The target is a TIGR01244 family phosphatase from Rhodobacterales.

Target sequence: MRRLSDDFAVSPQITVEDLPAIWEAGYRTLICNRPDGEETGQTDVAKIESAARDMGFTFFGIPAVSGRAAMPHAIQTRKALENAPKPVFAYCRTGTRCTVIWSLMMLGEMEDADILASAAAAGYDMSALIHVD

Starting minibinder sequence: QFFVKTEEDRKLYYRLRRKYRRIYLNAIEIAKKNDGSDPISEEEMEKDFEKFFRFIIKKYQRKYLLRLLQ

Here is the predicted structure of the unmutated complex.
């Protein structure tokens, strides 16, 4: 788990067995940014969704398809989160796509340098996305 | 939908558009690097950017409306 803000964390792929720890850490909304079938042995989104809803999570599947820009996903995520309980936990393969989506969501809300610093503190280099002199 | 009432507003609009178009292109390059090429057309890319930029520019709408009231 890698915090980007008080309200938002990102992660590599999770399993159903990870959900209790995420709940105990205080997260109430899960976002899956990973399409099914990217790797052999990848836990299907339907399994995560079913288990998460049974525990009381709010769940959104917003798969970031390979090779596409994350801009539409940032819009979709902001709309989904308007009424969703915080804090939010998003996952993909490595957390990078989730972090790109978060960074795009925060444009105009945070200074560019603060976005980069928050991502870097979580272990993600967004300098290729947002150039700051 | 746009706040182009003064030359200053016009300059801000095009500066933001240029900035966010560059970020959009950077996001595409990141996705290609991690996942390979996407056969999306240039037209589809431009439509996606326009939707995204319209969404972002609404965040600046409060500033624009405040200028109109002044």
């Amino acid at each position: 788990m890698r915090r980007l803000s008080d309200d938002f964390a990102v992660s590599p792929q999770i399993t159903v067995e990870d959900l209790p720890a995420i709940w105990e850490a205080g997260y109430r909304t899960l976002i899956c940014n990973r399409p099914d079938g990217e790797e052999t042995g990848q836990t299907d989104v339907a399994k995560i969704e079913s288990a998460a809803r049974d525990m009381g999570f709010t769940f959104f599947g917003i798969p970031a398809v390979s090779g596409r820009a994350a801009m539409p996903h940032a819009i979709q995520t902001r709309k989904a989160l308007e009424n969703a309980p915080k804090p939010v936990f998003a996952y993909c393969r490595t957390g990078t796509r989730c972090t790109v989506i978060w960074s795009l969501m925060m444009l105009g809300e945070m200074e560019d340098a603060d976005i980069l610093a928050s991502a870097a503190a979580a272990g993600y280099d967004m300098s290729a996305l947002i150039h700051v002199d | 939908q746009f706040f182009v009432k003064t030359e200053e507003d016009r300059k801000l609009y095009y500066r933001l558009r240029r900035k966010y178009r560059r970020i959009y292109l950077n996001a595409i390059e990141i996705a290609k690097k991690n996942d390979g090429s996407d056969p999306i057309s240039e037209e589809e890319m431009e439509k996606d950017f326009e939707k995204f930029f319209r969404f972002i520019i609404k965040k600046y709408q409060r500033k624009y409306l405040l200028r109109l009231l002044q």

All structures and binding effects described here are predicted by computation, and none has been measured in the laboratory.

## Candidate 1: N26D and I30F

The replacements N26D and I30F, both in the binder's first helix, are together predicted to be harmful. In the starting design, Asn26 hydrogen-bonds to the backbone of target Ala128 and Leu129, and both it and Ile30 rest against those residues. The candidate cannot be placed reliably on the target, so its contacts are unknown. Aspartate lacks the amide's hydrogen-bond donor and phenylalanine needs more room, so either could be responsible. The starting sequence remains the working design.

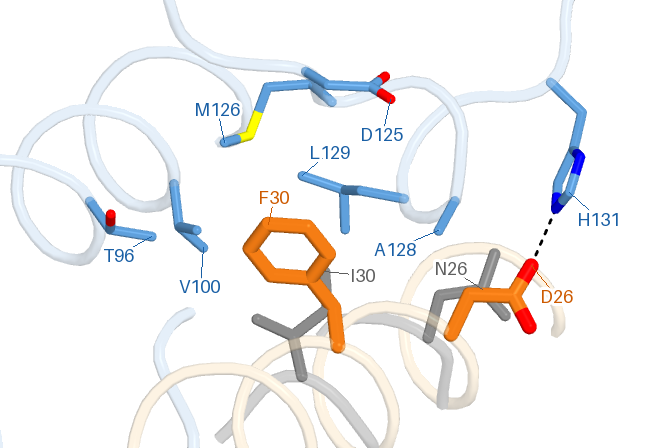
N26D and I30F near target Ala128 and Leu129, with old side chains in gray, new ones in orange and target residues in blue. The close-ups each come from a single predicted structure, whose polar contacts are dashed; some don't hold up in repeat predictions, and the text doesn't count them.

## Candidate 2: D35E and D48L

With D35E in the loop after the first helix and D48L in the second helix, the binder ranks worse. Its Asp35 only grazes target Ser66, Gly67 and Arg97, and its Asp48 lies at the edge of target Pro72. Such faint contacts do little to explain the result, and the candidate has no dependable bound structure for comparison. Neither replacement is kept.

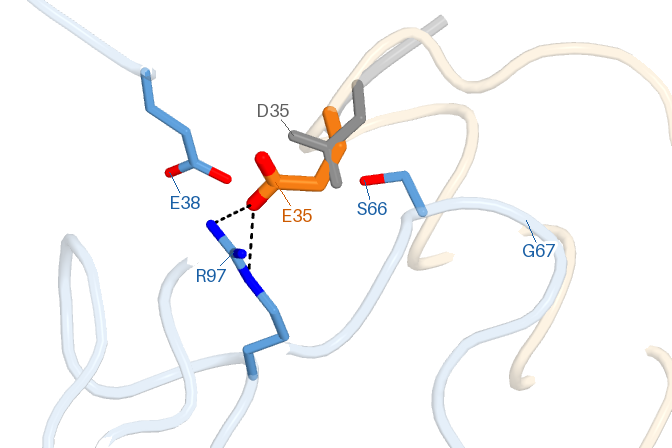
D35E beside target Ser66, Gly67 and Arg97.

## Candidate 3: I23V

I23V, in the first helix, gives a better predicted binder. Ile23 lies against target Leu107 and Leu129, whereas Val23 retains only the contact with Leu129. Valine is similarly branched and hydrophobic but one carbon smaller, so it may fit this nonpolar surface more comfortably, although the contacts alone do not show why it is preferred. Val23 enters the working design.

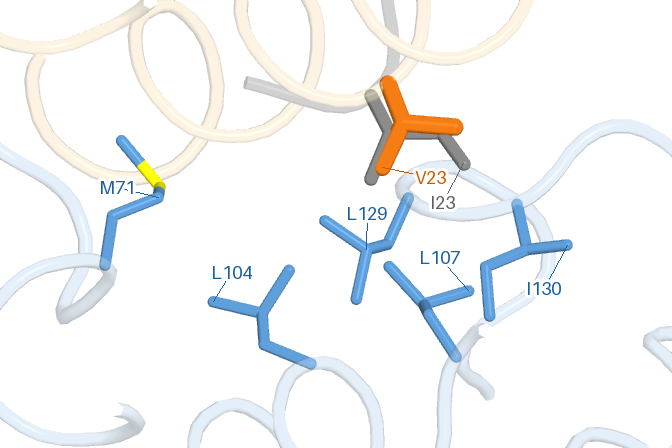
I23V with target Leu107, Leu129 and their neighbours.

## Candidate 4: D35W and K51E

Combining D35W in the loop with K51E in the second helix brings a predicted gain. Where Asp35 hardly reaches target Ser66, Trp35 lies against target Ser66, Arg97 and Val100. Glu51 sits closer to target Ile75 than the lysine does, and binder Asp38 gains contact with target Ser66. The broad indole ring plausibly covers surface that aspartate leaves exposed, but its contribution cannot be separated from that of Glu51. Both are carried forward.

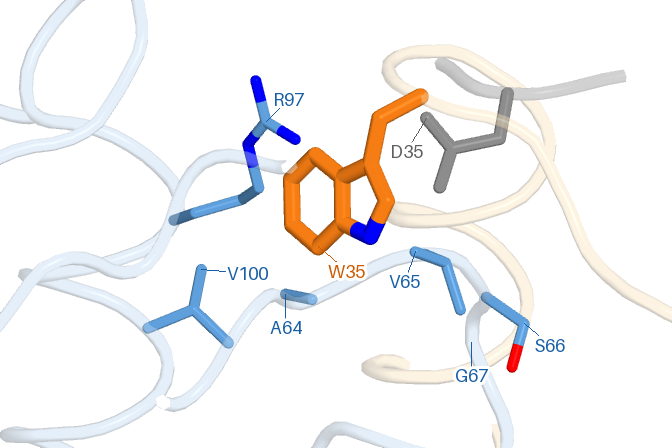
D35W among target Ser66, Arg97 and Val100.

## Candidate 5: Y24F and D48E

Y24F in the first helix and D48E in the second make a poorer predicted binder. Phe24 keeps the tyrosine's contact with target Met71, and Glu48 keeps the packing and salt bridge that Asp48 now makes with target Arg68. Elsewhere, binder Asp38 loses contact with target Ser66. The longer acid might disturb the arrangement around the arginine, but these largely preserved contacts offer no firm explanation. The working design is unchanged.

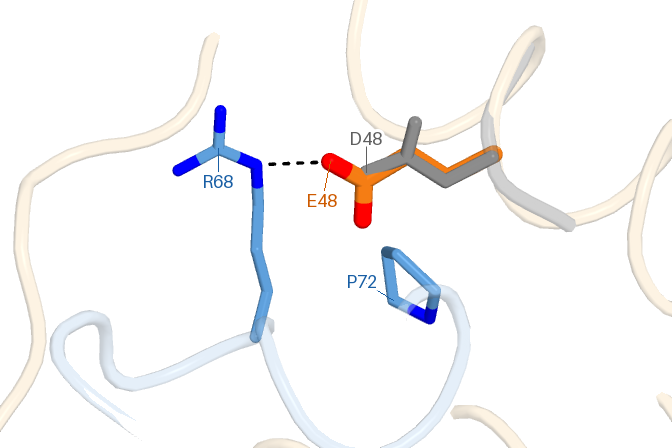
D48E next to target Arg68 and Pro72.

## Candidate 6: R22K and Y24F

Paired with R22K, also in the first helix, Y24F is predicted to be harmless, and the candidate ranks about level with the working design. Arg22 only brushes target His131, Lys22 makes no lasting contact, and Phe24 again meets target Met71. The tyrosine hydroxyl therefore seems dispensable, which casts suspicion on D48E in the previous candidate without proving it responsible. Neither replacement is adopted.

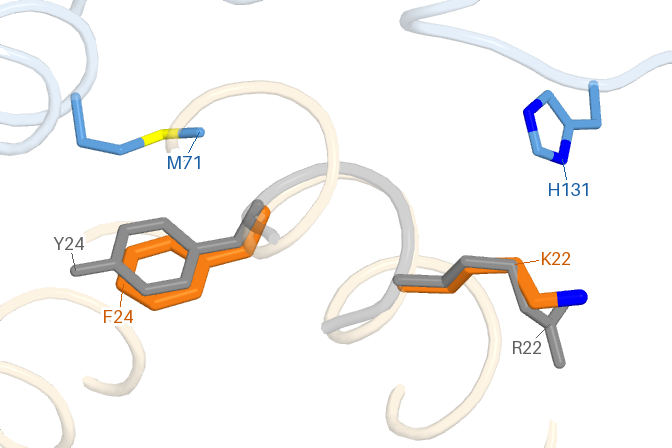
Y24F and R22K with target Met71 and His131.

## Candidate 7: Y20Q and I30M

The first-helix replacements Y20Q and I30M leave the ranking essentially unchanged. Tyr20 rests on target Leu107, which Gln20 scarcely reaches. Met30 keeps the isoleucine's contact with target Leu129 and exchanges target Ala128 for Met126. Binder Tyr24 picks up target Ala69, and binder Trp35 forms a backbone hydrogen bond to target Ser66, which binder Asp38 no longer contacts. These small changes may offset one another, and the working design stays as it is.

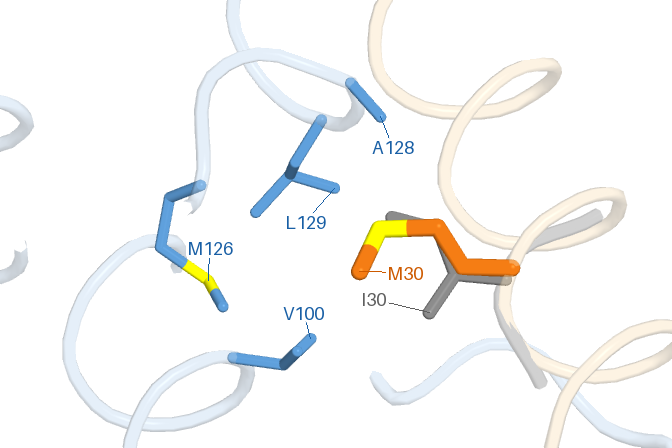
I30M near target Met126, Ala128 and Leu129.

## Candidate 8: A27K and D48K

A27K in the first helix and D48K in the second produce a large predicted loss. No reliable complex emerges, so any explanation rests on the old contacts. Ala27 sits just within reach of target Leu104 and Leu129, a hydrophobic setting that probably suits a long, charged side chain poorly. Asp48 forms a salt bridge with target Arg68, where lysine would substitute repulsion for attraction. Either change could be costly, and both are discarded.

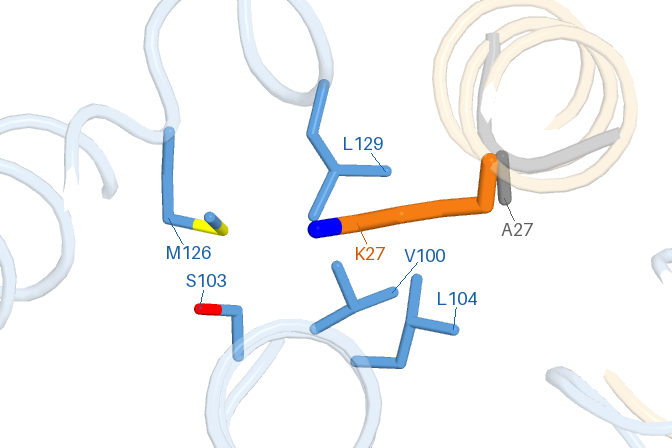
A27K laid onto the working design's pose, near target Val100, Leu104 and Leu129.

## Candidate 9: W35F and E51I

The candidate carrying W35F in the loop and E51I in the second helix ranks far worse. Trp35 spans target Ser66, Arg97 and Val100, but Phe35 holds only Arg97. Ile51, despite being hydrophobic, makes less contact with target Ile75 than Glu51 does. The result fits the idea that the loop needs the full reach of tryptophan, although the same two positions have again changed together. Trp35 and Glu51 remain.

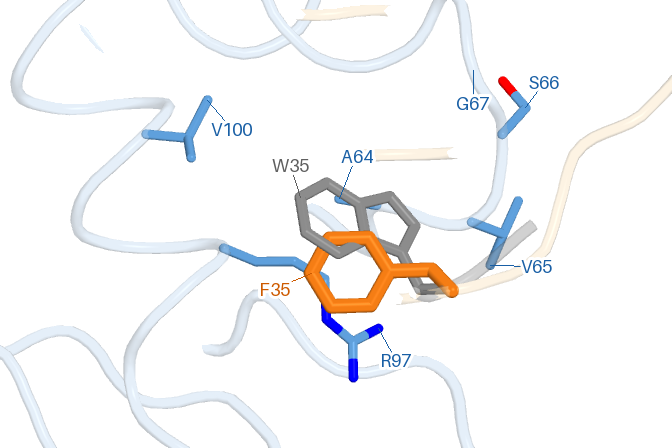
W35F with target Ser66, Arg97 and Val100.

## Candidate 10: Y20L and I56V

Y20L in the first helix and I56V in the second are jointly predicted to be helpful. Leu20 trades the tyrosine's packing against target Leu107 for glancing contacts with target Met71 and Leu107, while Val56 meets Leu107 as the isoleucine does. Binder Asn26 gains packing against target Ala128, as does binder Phe55 against target Met105. Binder Ala31, however, leaves target Gly67, and binder Glu44 loses a salt bridge to target Arg68.

Smaller side chains may let the helices settle more easily around target Leu107, though this mixed set of contacts does not establish it. Both replacements join the working design.

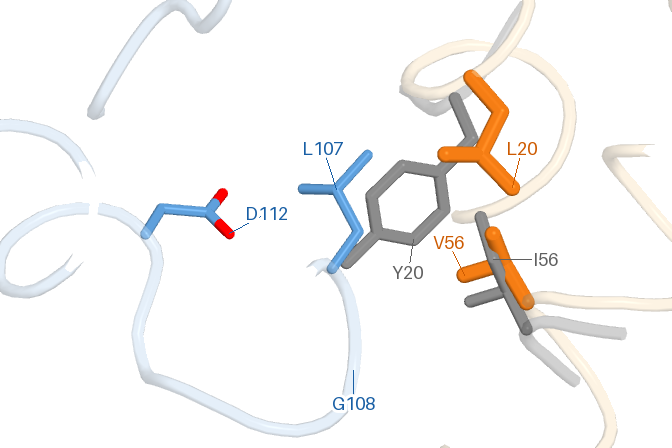
Y20L and I56V near target Leu107, Gly108 and Asp112.

## Candidate 11: I40V and F52V

With I40V in the loop and F52V in the second helix, the design ranks better. Val40 preserves the isoleucine's contact with target Arg68. Phe52 reaches target Met71, Leu104 and Leu107, whereas Val52 sits on Met71 and Pro72, and the binder shifts on the target.

In the first helix, binder Val23, Tyr24 and Ile28 gain contacts with target Met71, Arg68 and Gly67, respectively. In the second, binder Phe55 gives up target Arg78 and Met105, and binder Val56 gives up target Leu107. Removing the ring may allow the first helix to close against the target's Gly67 to Met71 stretch. Both valines are carried forward.

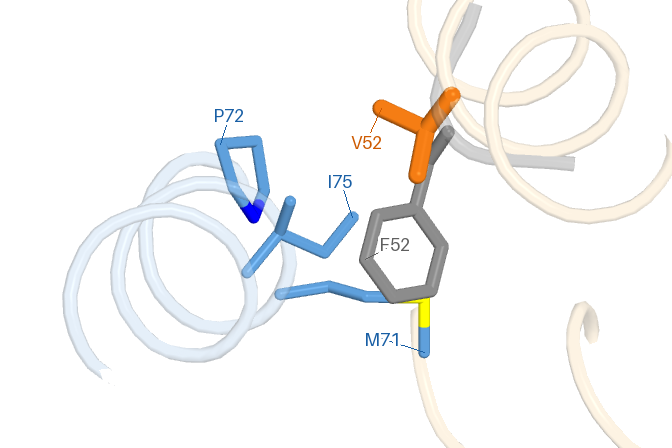
F52V beside target Met71, Pro72 and Ile75, with the old binder laid onto the new pose.

## Candidate 12: D38K and Y64E

D38K in the loop and Y64E in the third helix are predicted to be very harmful. Asp38 contacts target Ser66 and forms a salt bridge with target Arg68. Tyr64 lies against target Arg78, Leu107, Gly108 and Glu109 and hydrogen-bonds to the Leu107 backbone. Neither new residue holds a stable contact, and binder Ile28 and Trp35 also lose target Gly67 and Val100, respectively. Two separate anchors appear to be removed at once, so the cost of each is unknown. The candidate is set aside.

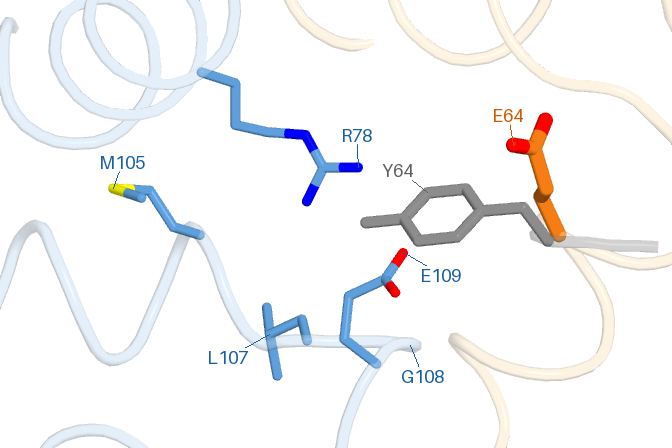
Y64E with target Arg78, Leu107, Gly108 and Glu109.

## Candidate 13: V52F

V52F alone, which restores the original second-helix residue, yields a poorer predicted binder. The ring keeps target Met71, leaves Pro72 and regains Leu104 and Leu107, and the binder moves again. Its Phe55 recovers target Arg78 and Met105, and its Asn26 hydrogen-bonds to target His131. In exchange, its Val23 loses target Met71, and its Tyr24 and Ile28 lose target Arg68.

This single replacement isolates a predicted benefit of Val52, which is retained. It also suggests that the seating of the first helix matters more than the contacts the ring brings.

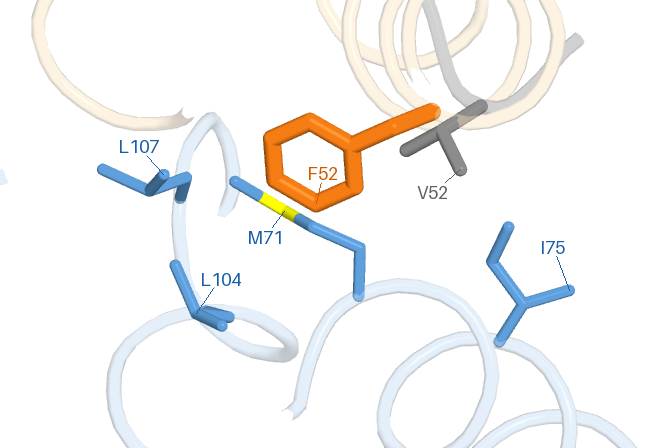
V52F near target Met71, Leu104 and Leu107, with the old binder laid onto the new pose.

## Candidate 14: D38K and R67K

A large predicted loss follows when D38K in the loop is paired with R67K in the third helix. Lys38 again forfeits the aspartate's contacts with target Ser66 and Arg68. Binder Lys67 still touches target Gly108 but lacks the arginine's hydrogen bond to its backbone. Binder Ser37 gains a hydrogen bond to the backbone of target Gly67, while binder Val23 loses target Leu129.

Both candidates containing Lys38 fare badly, which points to an unfavorable positive charge near target Arg68, although D38K is never tested alone. Neither replacement is kept.

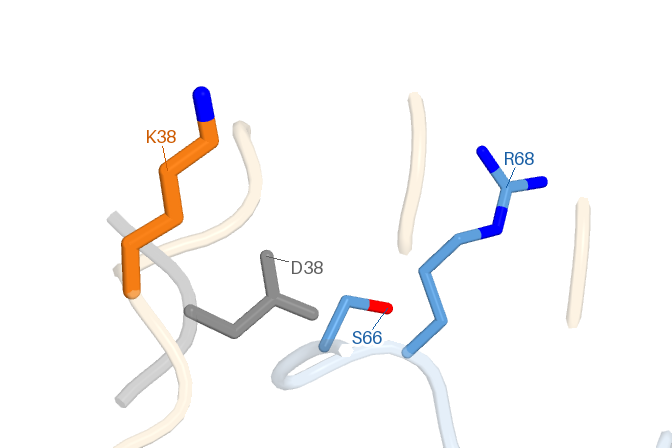
D38K beside target Ser66 and Arg68.

## Candidate 15: A27L and V52L

Placing leucine in the first and second helices, through A27L and V52L, gives a much poorer predicted binder. Leu27 presses against target Gly67, Ala70 and Leu129, which Ala27 only skims, and Leu52 keeps target Met71 while exchanging Pro72 for Ile75. The binder shifts and gains some contacts, including a hydrogen bond from its Asn26 to target His131. However, its Val23, Ile28 and Asn34 lose target Met71, Gly67 and Thr96, respectively. The added bulk probably unseats the first helix, and the working design stands.

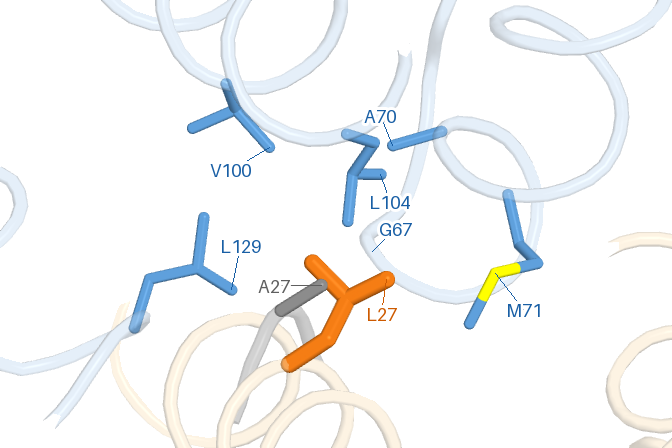
A27L among target Gly67, Ala70 and Leu129.

## Candidate 16: A27Y and V52Y

A27Y and V52Y, at the same two positions, rank worse than the working design. Unlike the lightly engaged alanine, Tyr27 contacts target Gly67, Arg68, Ala70 and Val100 and hydrogen-bonds to the Gly67 backbone. Tyr52 keeps target Met71 and trades Pro72 for Leu104, bonding to its backbone. As the binder shifts, its Val23 moves from target Met71 to Leu107, and its Asn34 and Trp35 lose target Thr96 and Val100, respectively.

The predicted loss is smaller than with the leucines, so size alone does not set the penalty, and the new hydrogen bonds may partly compensate. Neither tyrosine is adopted.

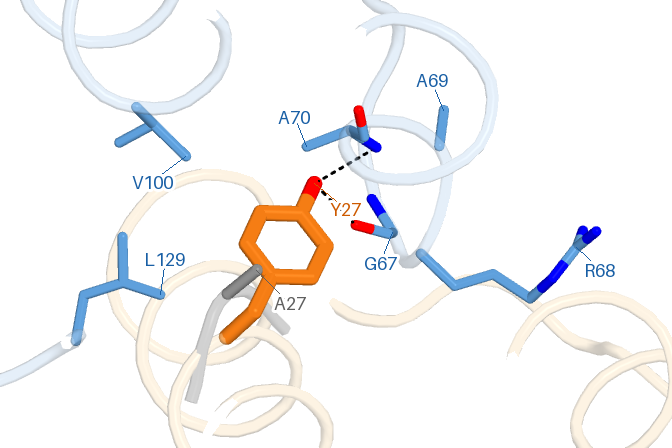
A27Y with target Gly67, Arg68, Ala70 and Val100.

## The resulting design and what the predictions favor

Candidate 11 is the best design overall. It carries Y20L, I23V, D35W, I40V, K51E, F52V and I56V, ranks far better than the start and has a confidently predicted interface.

Final sequence: QFFVKTEEDRKLYYRLRRKLRRVYLNAIEIAKKNWGSDPVSEEEMEKDFEEVFRFVIKKYQRKYLLRLLQ

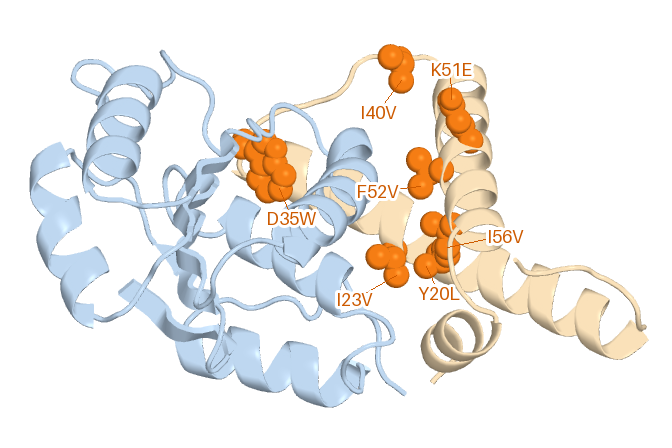
The final complex, with the target in pale blue, the binder in pale orange and side chains that differ from the start as orange spheres.

The predictions favor compact hydrophobic side chains facing the target's nonpolar surface around Met71, Pro72 and Leu129. The clearest evidence concerns binder Val23 and Val52, each supported by a single replacement, while paired replacements suggest keeping binder Ala27 small. Alongside them, binder Asn26 supplies an amide for the backbone of target Ala128 and Leu129, binder Ile30 covers the same residues, and an aromatic ring at binder position 24 meets target Met71.

Around this center, the favored design has aspartates at binder positions 38 and 48 to pair with target Arg68, and binder Lys19 to pair with target Asp112. Large side chains appear useful on the flanks: binder Trp35 against target Arg97 and Val100, and binder Tyr64 and Arg67 hydrogen-bonded to the backbone of target Leu107 and Gly108. These preferences rest on paired replacements or on modelled contacts alone, and are less certain.

The predictions disfavor positive charge near target Arg68, trimming the flanking aromatic residues, and bulk at binder positions 27 and 52, where a larger side chain can add contacts of its own while apparently displacing the rest of the interface.